# Recognition of a DUF4160 protein by a helical minibinder

The surface covered on the target, a bacterial DUF4160 domain-containing protein, is mostly helical. It runs from a basic end through a hydrophobic middle to an acidic end, with loops at its edges.

Target sequence: MPTISMFYGLIIRMFFTDIQQHNLPYLHVEYQGAEAVVSIPDGEIVQGVLPPKKLRMLQAWIVIHEEELMADWSLAVKGEPIFKIEPLR

Starting binder, 91 residues: QAKELEEEMIDKLVEAIQNIDDDEPAEIAMKQLINIIREAKRLIRKAASSSSSESSSEESEEAVVKILKKYAKEMKKLLKIIAKAMKKKKS

Predicted structure:
Amino acid sequence: MPTISMFYGLIIRMFFTDIQQHNLPYLHVEYQGAEAVVSIPDGEIVQGVLPPKKLRMLQAWIVIHEEELMADWSLAVKGEPIFKIEPLR
Amino acid sequence: QAKELEEEMIDKLVEAIQNIDDDEPAEIAMKQLINIIREAKRLIRKAASSSSSESSSEESEEAVVKILKKYAKEMKKLLKIIAKAMKKKKS
């Protein structure tokens, strides 16, 4: 499962499966051993939890890199290799 | 001009994010700030797409910049709320 970025203790992974429970593009986000699923481009928690400050950092990163994230999702749906994305400054 | 405003808004967002804490008014303001910047980016992208099919890009950019300046004014209000929360914690 590809990690596409890491910052401030967040580990961001993207992968697509045919057996998805979510009808929206999404990220798998890990923080301190806990996992959350977060939609893109909206940055809303679909499953799990994140501390409020970390969620805001993640949402800011999503806004900054929206175009890259959606391009990576398009590749992931096709089973193509996806690109890493620059961490949050 | 519109791209420069976008980059400035993003820089302010990144700075604000790193300075917030658990204060509830600051958290609410941060959510609204993120939404404003998302809307501004989408406006810029939409205008760029429309401009590629139009010959009068100068007037189109002026309209976008006017709207972005309105967003920047709202952003300043939200940043004051966040800054006030930080000062409240110092006292």

The binder's first two helices lay nonpolar side chains across target Met57, Ala60, Val63 and Ile64. Binder Ile20, Glu27 and Lys31 face the basic end, target Lys53 and Arg56, while binder Arg38, Lys41, Arg42 and Arg45 face target Asp42, Glu66 and Glu67.

All structures here are computed, so every effect on binding is a prediction rather than a measurement. Each mutant is made from the baseline, the best design so far, and its edits are kept only if it improves on that design.

## 1. E27Q and I34L

The predicted interaction with the target suffers in the E27Q/I34L mutant. Binder Gln27 still rests against target Arg56 but cannot form the glutamate's salt bridge. Binder residue 34 keeps target Gln59 and exchanges Arg56 for Ala60 and Val63. Either edit could be responsible.

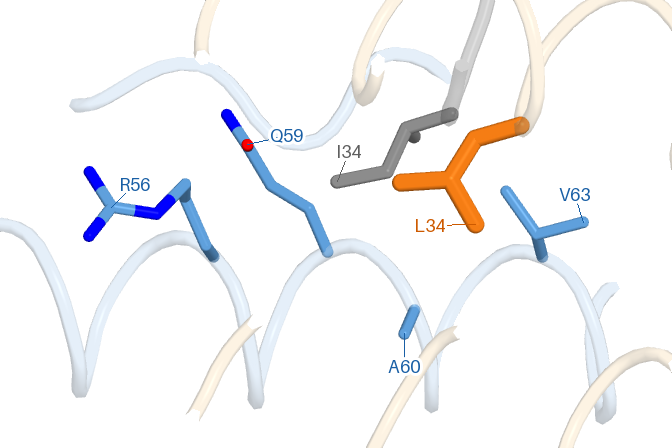
The I34L edit, with the old side chain in gray, the new one in orange, and target Arg56, Gln59, Ala60 and Val63 in blue. Each close-up shows one of several predicted models, with close polar atoms joined by dashes; the text counts only contacts that most of the models share.

## 2. E27L, K31G and E62A

Next to the baseline, the E27L/K31G/E62A mutant is predicted to bind far better. Binder Leu27 gives up the salt bridge to target Arg56, but packs against Pro52 and makes a backbone hydrogen bond to Arg56. K31G removes a positive charge beside that arginine, while binder position 62 stays off the interface. Added nonpolar contact and reduced repulsion are plausible causes, though neither is isolated. All three edits enter the baseline.

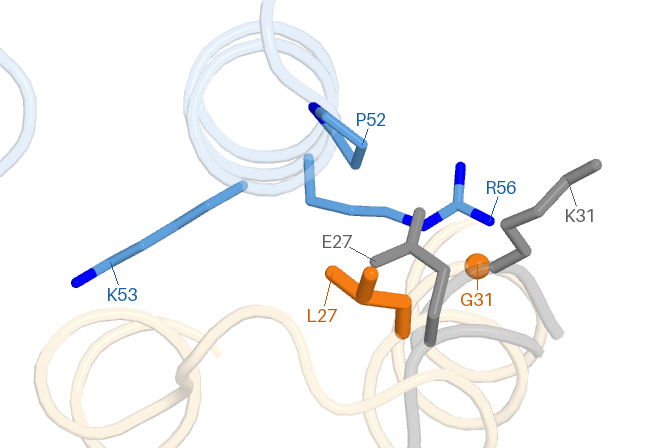
E27L and K31G beside target Pro52, Lys53 and Arg56.

## 3. I10F, L27N and K41M

When I10F, L27N and K41M are modeled, the complex is destabilized. Binder Phe10 retains contact with target Ile64, and Asn27 trades target Pro52 for packing and a further hydrogen bond at Arg56. Binder Lys41 pairs with target Glu67 and hydrogen-bonds to the backbone of Val63 and Ile64, whereas methionine finds no lasting partner. The losses at both sites may outweigh the gains.

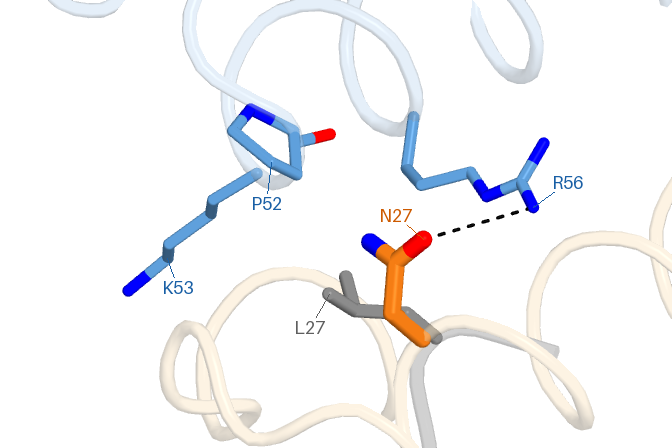
L27N with target Pro52, Lys53 and Arg56.

## 4. I28M, M30F and K41R

In the I28M/M30F/K41R mutant, predicted recognition of the target is poorer than in the baseline. Binder position 28 is peripheral, and Phe30 lies on target Arg56 as methionine does. Binder Arg41 keeps the charge but switches from target Glu67 to Glu66 and loses the bond to Ile64. Binder Ile17 also parts from target Arg56 and Met57, so the cost may be spread across the interface.

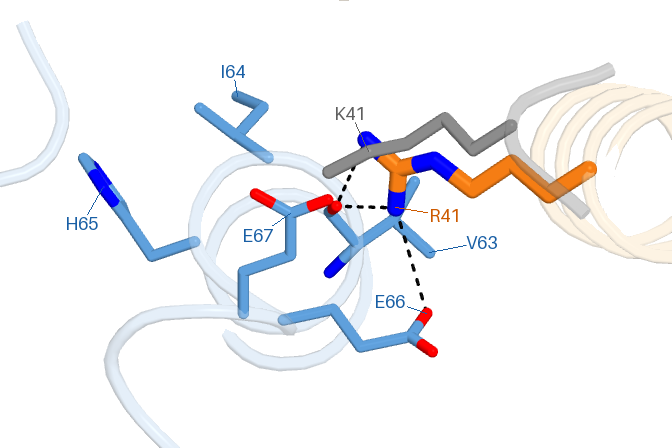
K41R against target Val63 through Glu67.

## 5. I17E, G31I and R38E

Built from the baseline, the I17E/G31I/R38E mutant is expected to be much the weaker binder. It cannot be placed reliably on the target, leaving only the old contacts as a guide. I17E puts a charge against nonpolar target Met57 and Leu88, G31I adds bulk near Arg56, and R38E sets an acid beside Asp42. Any of these could be unfavorable.

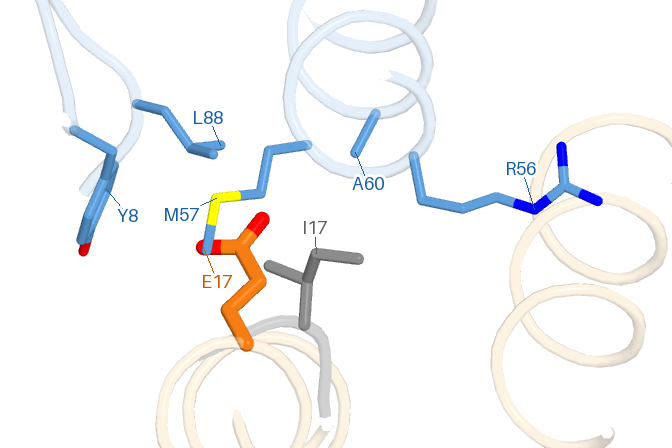
I17E laid onto the baseline pose, among target Tyr8, Arg56, Met57, Ala60 and Leu88.

## 6. I17M, L27M and K41N

The modeled interaction suffers greatly with I17M, L27M and K41N. Both methionines preserve much of the earlier packing and reach target Lys53, although binder residue 17 loses target Leu88. The short, neutral Asn41 of the binder only grazes target Val63. Loss of the lysine's salt bridge and hydrogen bonds probably contributes.

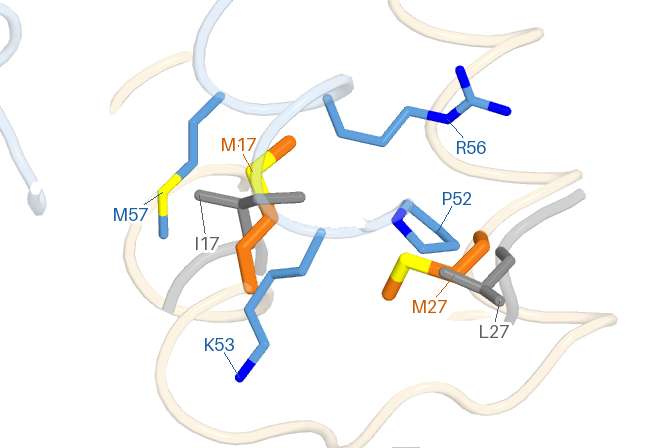
I17M and L27M near target Pro52, Lys53, Arg56 and Met57, with the old binder laid onto the new pose.

## 7. I20Q, D21H and D22F

Compared with the baseline, the I20Q/D21H/D22F mutant is predicted to bind far worse. No dependable arrangement of the complex emerges. In the baseline, this binder loop rests Ile20 on target Lys53 and holds two aspartates nearby, so the edits may remove both packing and a favorable local charge.

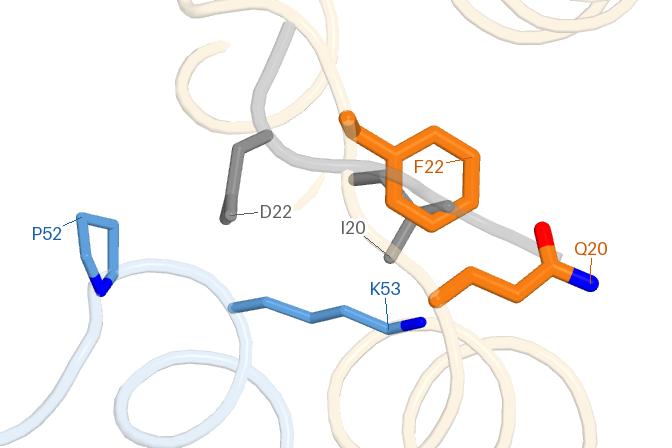
I20Q and D22F overlaid on the baseline pose, beside target Pro52 and Lys53.

## 8. D11Q and I17L

Modeling D11Q with I17L strongly destabilizes the complex. Binder Gln11 loses the aspartate's salt bridge to target Arg89. Binder Leu17 keeps target Arg56 and Met57 and gains a backbone hydrogen bond to Lys53, but no longer meets Leu88. Leucine differs from isoleucine only in branching, so shape may matter here, although the lost charge confounds that reading.

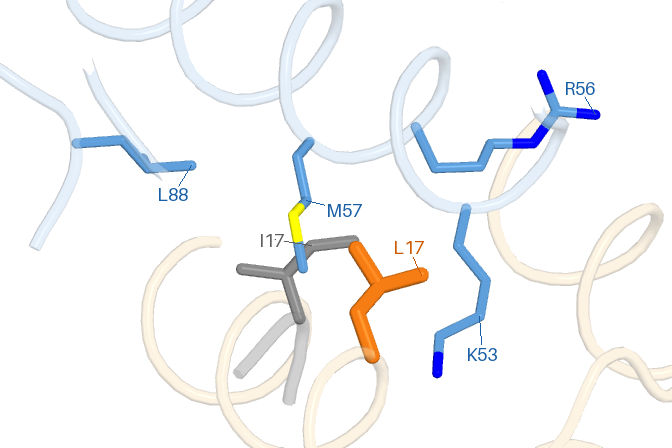
I17L among target Lys53, Arg56, Met57 and Leu88.

## 9. L13Y and K41M

With L13Y and K41M, computed recognition is far poorer than in the baseline. Binder Tyr13 stays on target Ala60 and adds a hydrogen bond to the Arg56 backbone, while binder Val14 and Gln18 lose contacts with target Arg89. Binder Met41 touches target Val63, but without an amino group it cannot replace the lysine's polar bonds, a likely part of the cost.

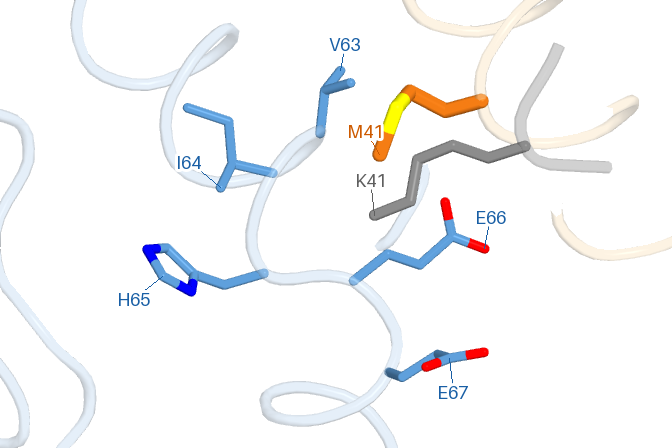
K41M facing target Val63 through Glu67.

## 10. I20P and M30K

The I20P/M30K mutant is predicted to be neither clearly stronger nor weaker than the baseline, which is retained. Binder Pro20 replaces packing on target Lys53 with a backbone hydrogen bond. Binder Lys30 lies against target Arg56 despite their like charges, perhaps because its long aliphatic stem can stand in for methionine.

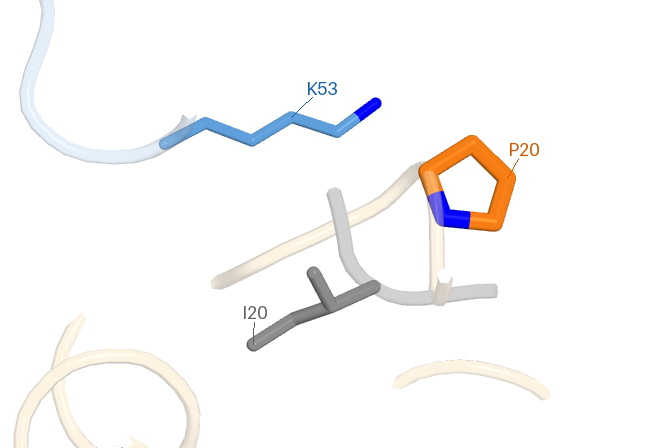
I20P beside target Lys53, with the old binder laid onto the new pose.

## 11. L27G, I34V and R38K

The predicted interaction suffers severely in the L27G/I34V/R38K mutant. Its position on the target is uncertain, but each edit trims a side chain that makes contact in the baseline: binder Leu27 with target Pro52, Ile34 with target Gln59, Ala60 and Val63, and Arg38 with target Asp42 and Val63. The combined loss of packing may explain the result.

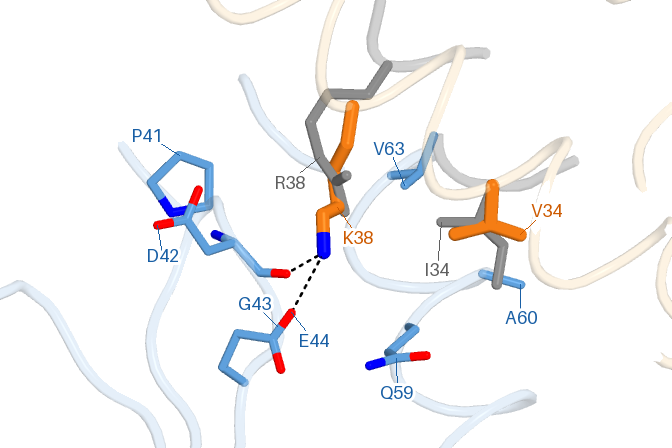
R38K and I34V near target Asp42, Gln59, Ala60 and Val63.

## 12. I17L and R45H

Set against the baseline, the I17L/R45H mutant is expected to bind far worse. At target Glu67, binder His45 offers a hydrogen bond in place of a salt bridge. As in mutant 8, binder Leu17 loses target Leu88, Leu13 leaves target Ala60, and Val14 shifts from target Arg89 to Leu88. The repetition implicates I17L, though neither mutant tests it alone.

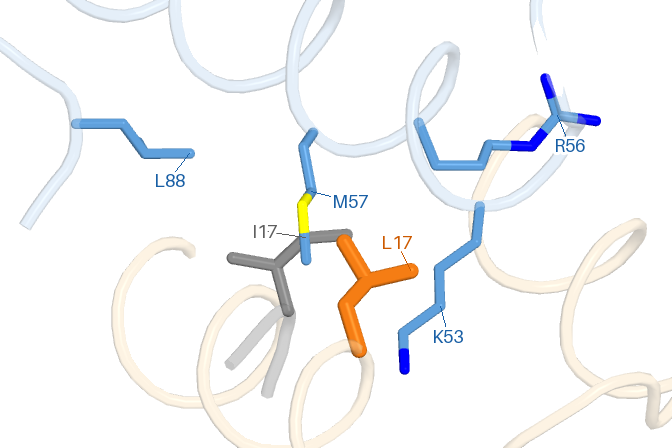
I17L with target Lys53, Arg56, Met57 and Leu88.

## 13. D22K, R38Y and R45E

When D22K, R38Y and R45E are modeled, the complex is greatly destabilized. There is no trustworthy geometry to inspect, but the old contacts suggest mismatched charges. D22K brings a lysine near target Lys53, R38Y removes the arginine at target Asp42, and R45E confronts target Glu67 with another acid.

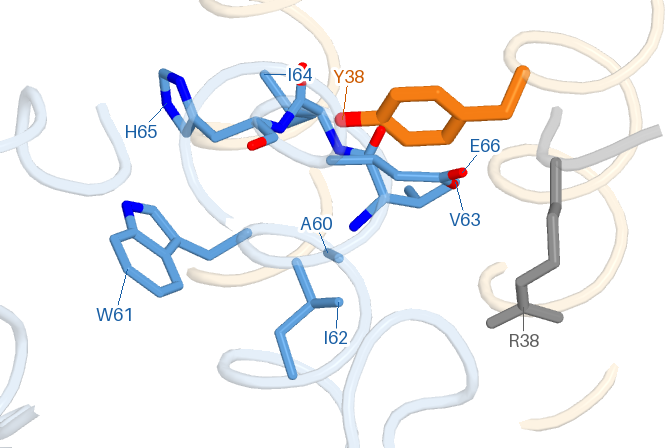
R38Y superimposed on the baseline pose, with target Ala60 through Glu66.

## 14. K41A and E61D

In the K41A/E61D mutant, predicted recognition falls far below that of the baseline. Binder position 61 makes no persistent target contact before or after, which points to K41A. Alanine can neither pair with target Glu67 nor donate side-chain hydrogen bonds to the backbone of Val63 and Ile64, and the packing on Val63 also disappears.

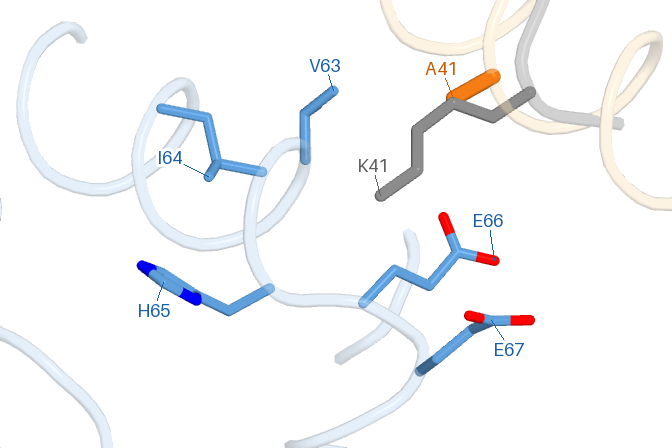
K41A opposite target Val63 through Glu67.

## 15. E7H and D21E

Derived from the baseline, the E7H/D21E mutant is predicted to be the stronger binder. The contacts do not explain why: binder position 7 remains clear of the target, and Glu21, like the aspartate, only brushes target Lys53. Both edits join the baseline.

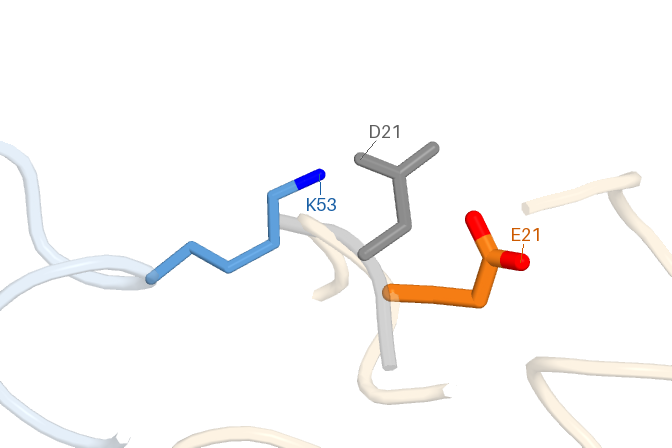
D21E near target Lys53.

## 16. E6A and I37L

The computed interaction suffers with E6A and I37L. Binder position 6 has no regular target partner, and Leu37 meets target Val63 as isoleucine does. Packing is lost elsewhere, including that of binder Arg38 on target Asp42, so altered branching may disturb the fit, but the cause is unclear.

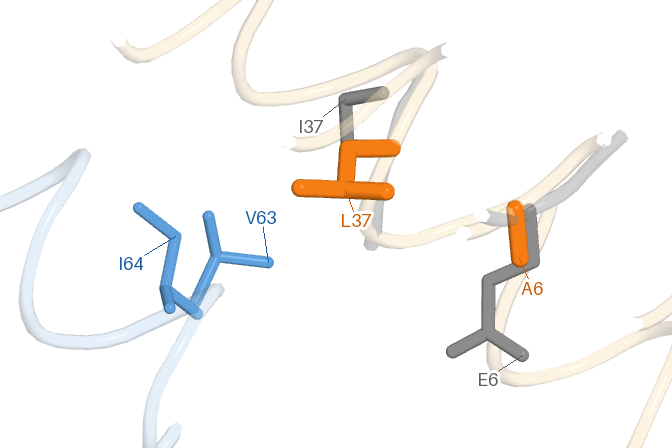
I37L and E6A with target Val63 and Ile64.

## What the target asks of a binder

The best design is mutant 15, which carries E7H, D21E, E27L, K31G and E62A and is predicted to bind far better than the starting design.

Final sequence: QAKELEHEMIDKLVEAIQNIEDDEPALIAMGQLINIIREAKRLIRKAASSSSSESSSEESEAAVVKILKKYAKEMKKLLKIIAKAMKKKKS

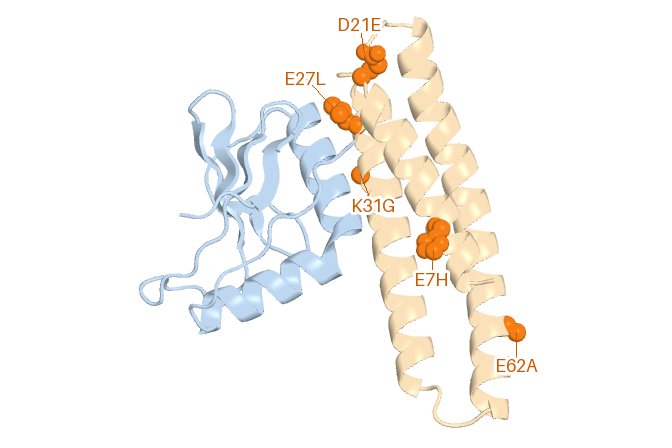
The final complex, with the target in pale blue, the binder in pale orange, and side chains that differ from the start as orange spheres.

Across the hydrophobic middle, the predictions favor aliphatic binder side chains: Ile10, Leu13, Ile17, Ile34 and Ile37. Branching appears to matter, most consistently at Ile17, which reaches target Met57 and Leu88. Alongside, binder Val14 and Gln18 hold target Arg89.

At the acidic end, they favor binder Arg38, Lys41, Arg42 and Arg45. The case is strongest for Lys41, which joins a salt bridge with hydrogen bonds to the target backbone; every mutant replacing it, even with arginine, fares worse.

At the basic end, the preferred binder combines Leu27 against target Pro52, a small uncharged residue at 31, and acids at 21 and 22, while positions 20 and 30 tolerate some change. Because the edits come in groups, these assignments remain inferences. The predictions argue against burying a charge at binder position 17, trimming several packing side chains at once, and placing acids opposite target Asp42 or Glu67.